Scientist: An exposed tryptophan sits in the site on this target, a DUF5063 domain-containing protein from Acidobacteriota. The binder is a 67-residue minibinder.

Target: MTREEIRRSIEFFMDVILGDHPVDEREKKLSFALDRLAIAFHFADYDFDETEYPEAVTTDYSTLRERVAANFPNLGLYNVVLEINEKLGEDVLGTGDAIDDICDIAGHMEEVLWCWENTSIDDALWRFKEPYSWHWGKHLRDLQSCLFEKLCG

Starting binder: DLEELLEEFEELLKEFKKIIKDLYKGLSKADPDEIEEIKEELFELQMLYELVKRMKDKFRRERFRGR

Colleague: That is the target's W134. Every structure and outcome here is computed, and nothing is measured. The binder's first helix lies against the target's F48, W126 and W134, and its second runs from W134 past the acidic D100 and D104.

Scientist: Is the R61I, R67Q variant a downgrade from the starting parent?

Colleague: No, it is predicted to be a lateral move. The pose shifts, and binder position 61 trades a salt bridge with the target's D97 for packing on T95, so that bridge looks dispensable. Position 67 has no steady contact either way.

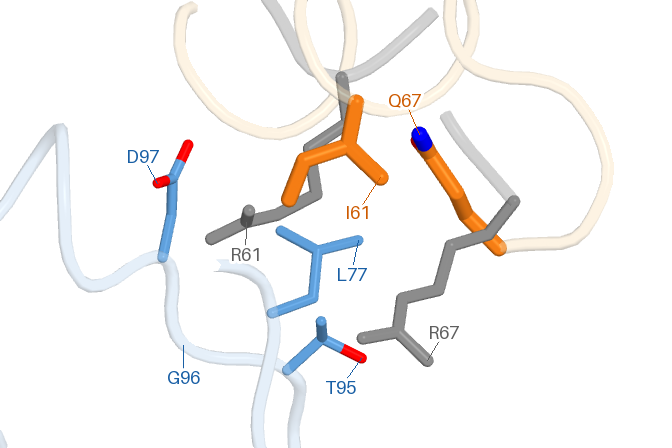
R61I and R67Q near the target's T95 and D97, with old side chains gray, new ones orange and target residues blue. Dashes in these pictures mark polar contacts in a single prediction; the text follows the consensus of the predictions, so the two can differ.

Scientist: Is K17M with D57T worth making?

Colleague: Probably, as a gain in binding is predicted. The binder's K17 only grazes the target, whereas methionine lays its flexible, nonpolar chain on the target's W126 and W134. Threonine removes a negative charge beside the target's D100 and D104 and hydrogen-bonds to D100. In the shifted pose, the binder's R60 gains a salt bridge to D104, while its Q46 loses a hydrogen bond to E130. Either mutation could be responsible, and both enter the parent.

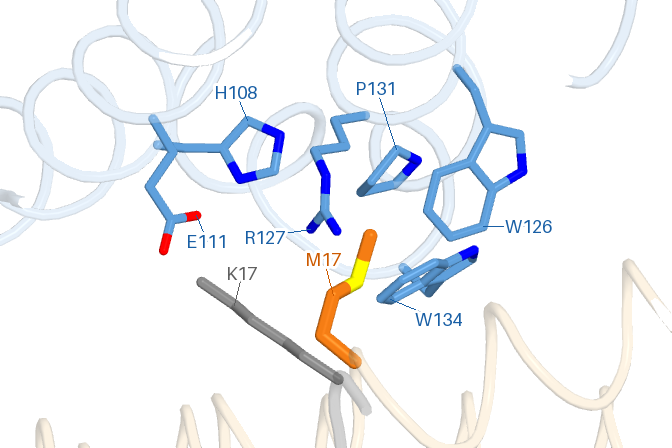
K17M beside the target's W126, P131 and W134.

Scientist: Should E10G with K21L bind worse than the parent?

Colleague: Yes, far worse, with no reliable pose predicted. The binder's K21 rests its stem on the target's F48 and W126, while its amine bonds to D123 and the backbone of D49 and T51. Leucine cannot supply those polar bonds. Glycine at the peripheral position 10 may also weaken the helix.

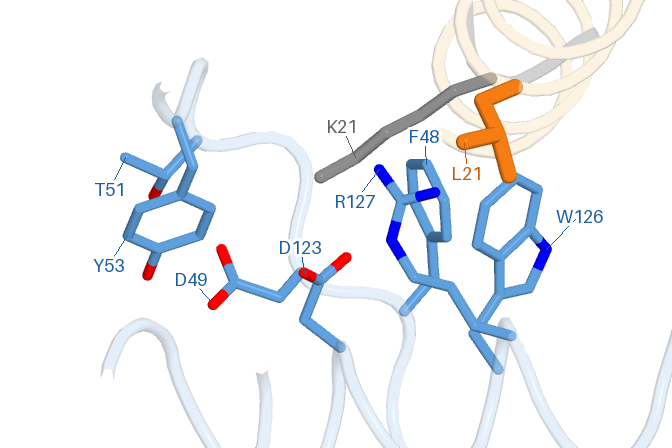
K21L, overlaid on the parent's pose, near the target's F48, D123 and W126.

Scientist: Would Y24W with Q46L be a downgrade?

Colleague: Yes, it is predicted to be one. Tryptophan keeps tyrosine's packing on the target's F48, W126 and E130 but loses the hydrogen bond to E130. Leucine, like glutamine, touches the target's W134. However, the pose shifts, and the binder's M17, I20 and Y49 leave W134, which its F43 now meets. That rearrangement may be the cost.

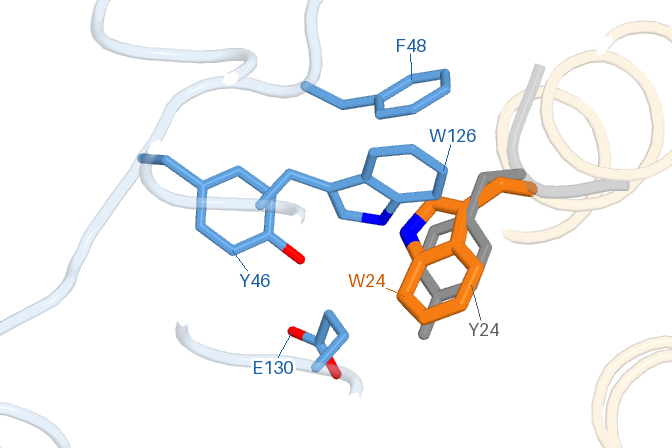
Y24W among the target's F48, W126 and E130.

Scientist: Is E11A with I20L worthwhile?

Colleague: Probably not; predicted binding falls steeply, and the pose becomes uncertain. Alanine should relieve repulsion between the binder's E11 and the target's E55, so I suspect position 20. Isoleucine there sits against the target's W126 and W134, and leucine's different branching may fit poorly.

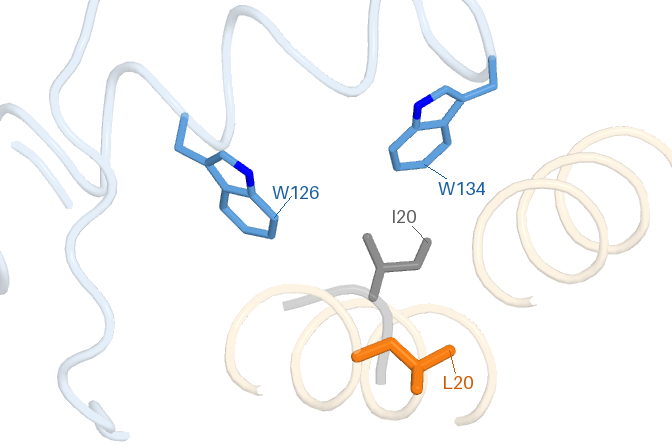
I20L, overlaid on the parent's pose, beside the target's W126 and W134.

Scientist: Should D22A with Q46N bind worse?

Colleague: Yes, worse than the parent in the prediction. Alanine removes a like charge near the target's E52, and the shorter asparagine still reaches W134. Yet the binder's M17, I20 and Y49 again slip off that ring. Both variants with this shift replace the binder's Q46, suggesting that glutamine helps hold the pose.

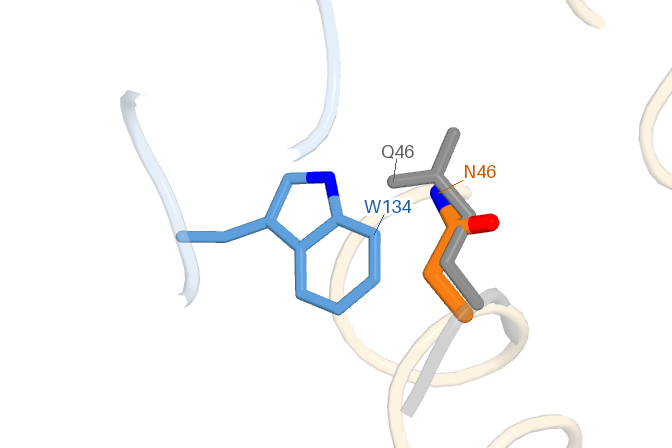
Q46N beside the target's W134, with the parent overlaid on the new pose.

Scientist: Is E3N with K21Y a step down?

Colleague: Yes, a large predicted one, without a dependable pose. The binder's E3 has no steady contact, which points to K21. Tyrosine is bulkier and cannot replace lysine's salt bridge to the target's D123.

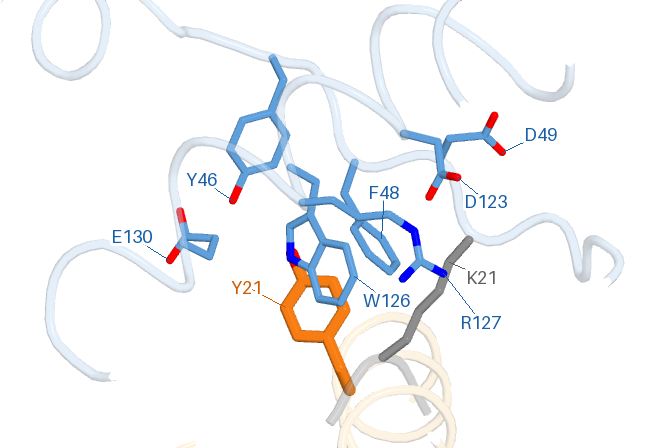
K21Y, overlaid on the parent's pose, near the target's F48, D123 and W126.

Scientist: What about E50K with F64Y?

Colleague: A large gain is predicted, and both carry forward. At binder position 50, lysine lies on the target's W134, which glutamate only brushes; an aromatic face generally suits a cation better. At 64, tyrosine keeps phenylalanine's contact with the target's R65 and adds Y61. The binder's K53 gains a hydrogen bond to the target's H139, though its T57 loses the one to D100. The mutations' shares cannot be separated.

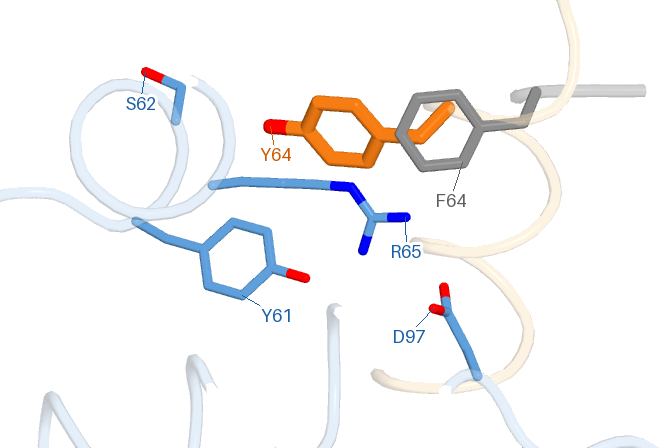
F64Y beside the target's Y61 and R65.

Scientist: Should R60D with Y64F bind worse than this new parent?

Colleague: Yes, it is expected to bind far worse. The binder's R60 forms salt bridges with the target's D100 and D104; aspartate loses them and brings negative charge toward an acidic patch. Phenylalanine at 64 also gives up the target's Y61. Both plausibly hurt.

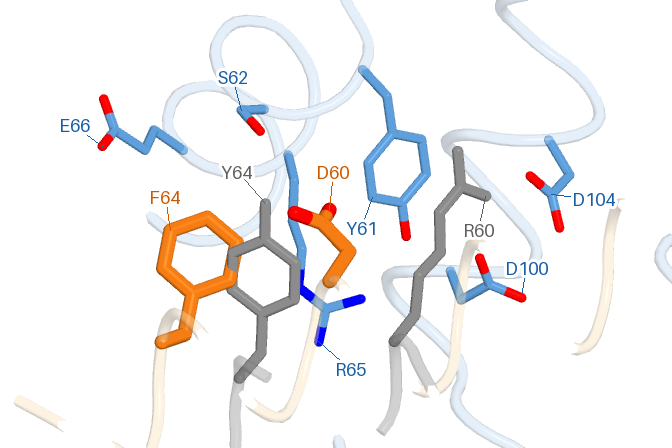
R60D and Y64F near the target's Y61, R65, D100 and D104.

Scientist: Does Y24L with Q46L count as a downgrade?

Colleague: Yes, a severe one by prediction, with no trustworthy pose. Q46L still allows a pose when paired with Y24W, albeit in an earlier parent. Leucine at binder position 24 therefore probably lacks the broad ring needed against the target's F48 and W126.

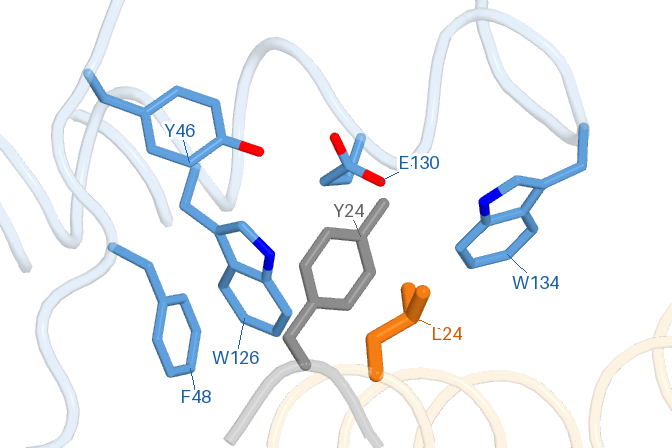
Y24L near the target's F48, W126 and E130.

Scientist: Is Y24W worth pairing with R61L?

Colleague: Not for binding; no change is expected. Tryptophan loses the hydrogen bond to the target's E130 but adds packing on Y46. Leucine keeps arginine's packing on the target's T95 without bonding to its backbone. This makes Q46L the likelier cause of the earlier Y24W variant's decline.

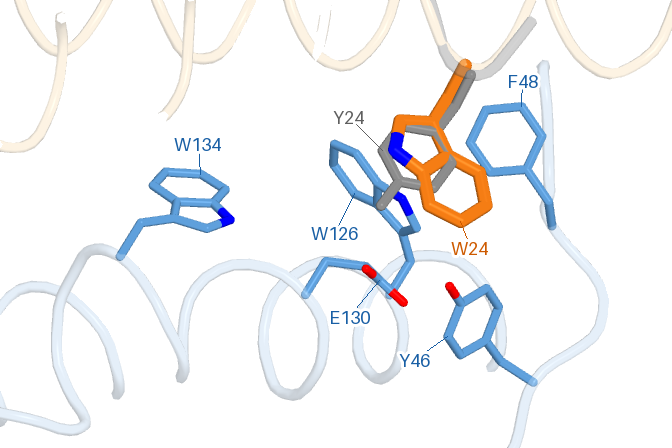
Y24W among the target's Y46, F48, W126 and E130.

Scientist: Should R61H with Y64R bind worse?

Colleague: Yes, much worse, according to the prediction. Histidine still lies on the target's T95, and binder position 61 tolerates other replacements. Arginine at 64 gains a salt bridge to the target's D97, but forfeits the ring's packing on Y61 and R65 and puts a positive charge beside that R65. That seems the costlier mutation.

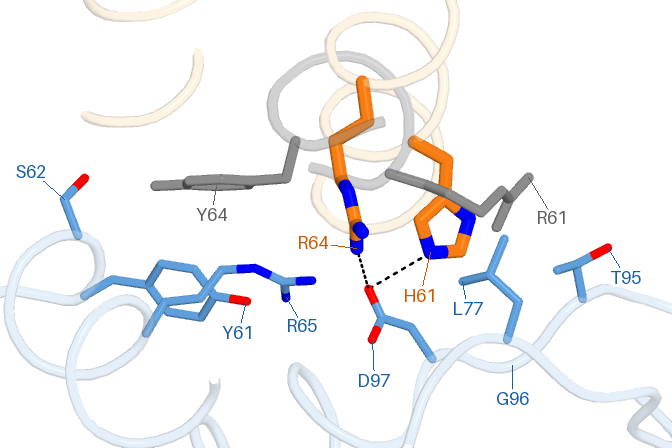
R61H and Y64R near the target's Y61, R65, T95 and D97.

Scientist: Is I20F with D22R a downgrade?

Colleague: Yes, a large one is predicted, and no pose is convincing. Arginine ought to suit the target's nearby E52 better than aspartate does. More likely, phenylalanine crowds the space the binder's I20 fills against the target's W126 and W134.

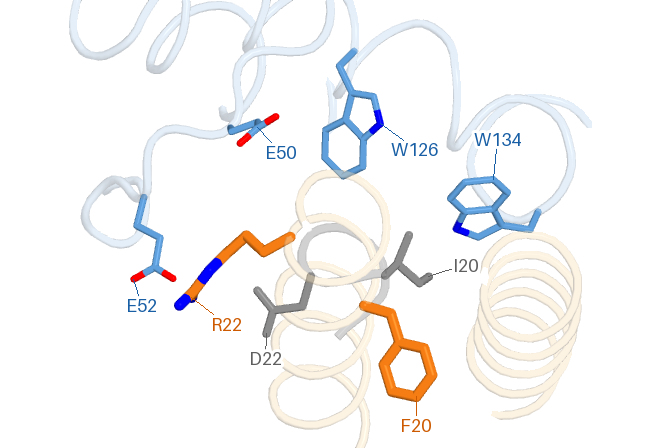
I20F and D22R, overlaid on the parent's pose, near the target's E52, W126 and W134.

Scientist: Is I20V with K21H worth it?

Colleague: Probably not; predicted binding drops sharply, again without a reliable pose. Valine offers less surface to the target's tryptophans, and histidine lacks lysine's reach and steady charge for the target's D123. Either could suffice.

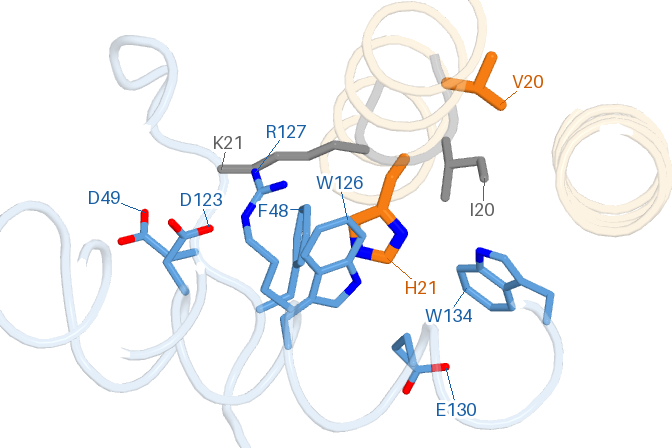
I20V and K21H, overlaid on the parent's pose, near the target's D123, W126 and W134.

Scientist: Should Y24W with R54K bind worse?

Colleague: No, it is predicted to match the parent, which stays. Tryptophan again exchanges the bond to the target's E130 for contact with Y46. Lysine loses the salt bridge from the binder's R54 to the target's E83, apparently at little cost.

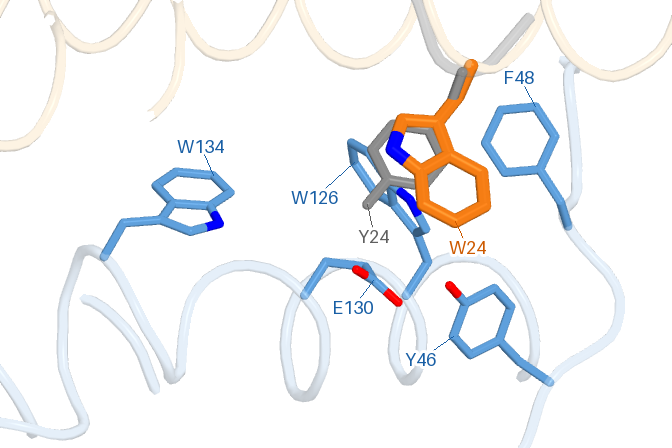
Y24W beside the target's Y46, F48 and W126.

Scientist: Is Y24F with R65H a downgrade?

Colleague: No, it is a predicted upgrade, and both are kept. Phenylalanine retains the packing on the target's F48, W126 and E130 without tyrosine's hydrogen bond. At binder position 65, arginine scarcely meets the target's L77, whereas histidine rests on it and hydrogen-bonds to the target's R65 and D97. Those new contacts may explain the gain, though neither mutation appears alone.

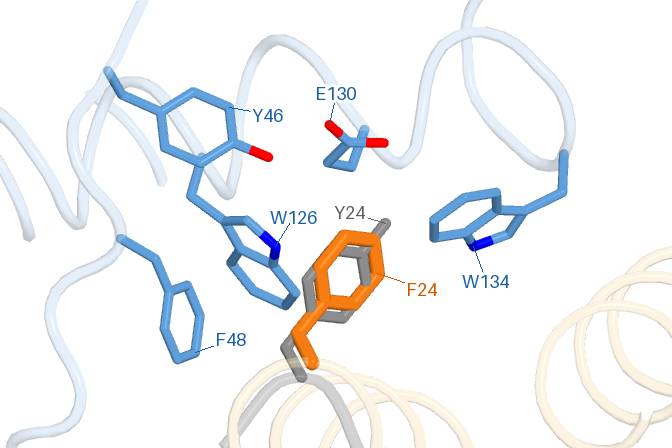
Y24F among the target's F48, W126 and E130.

Scientist: Which design comes out best overall?

Colleague: That one, carrying K17M, Y24F, E50K, D57T, F64Y and R65H. It is predicted to bind far better than the start, with a confidently modelled interface.

Final binder: DLEELLEEFEELLKEFMKIIKDLFKGLSKADPDEIEEIKEELFELQMLYKLVKRMKTKFRRERYHGR

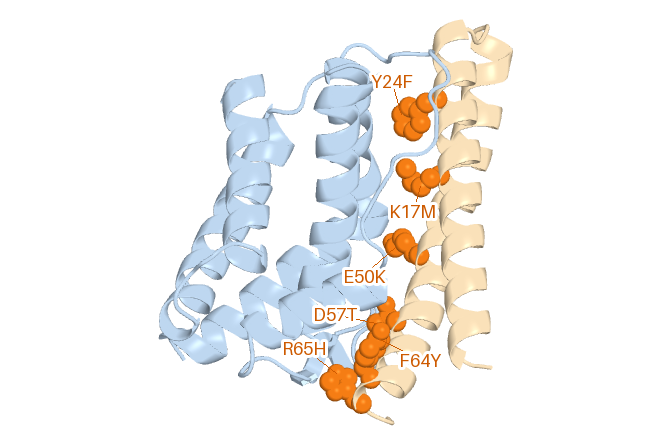
The final complex, with the target pale blue, the binder pale orange and side chains that differ from the start as orange spheres.

Scientist: So what does this target want from a binder?

Colleague: The predictions favor covering its F48, W126 and W134, using methionine at binder position 17, isoleucine at 20 and an aromatic ring at 24, whose hydroxyl seems optional. They favor lysine at 21 to reach the target's D123, and the binder's Q46, Y49 and K50 around W134.

Along the second helix, they favor a neutral residue at 57, with the binder's K53 and R60 facing the target's acidic D100 and D104 patch. Tyrosine at 64 suits the target's Y61 and R65, and histidine at 65 its L77 and D97. Binder positions 54 and 61 appear more forgiving.

Since mutations come in pairs, individual blame remains an inference. Still, the predictions argue against replacing the binder's I20, K21 or Q46, dropping the ring at 24 or 64, or placing an acid at 57 or 60.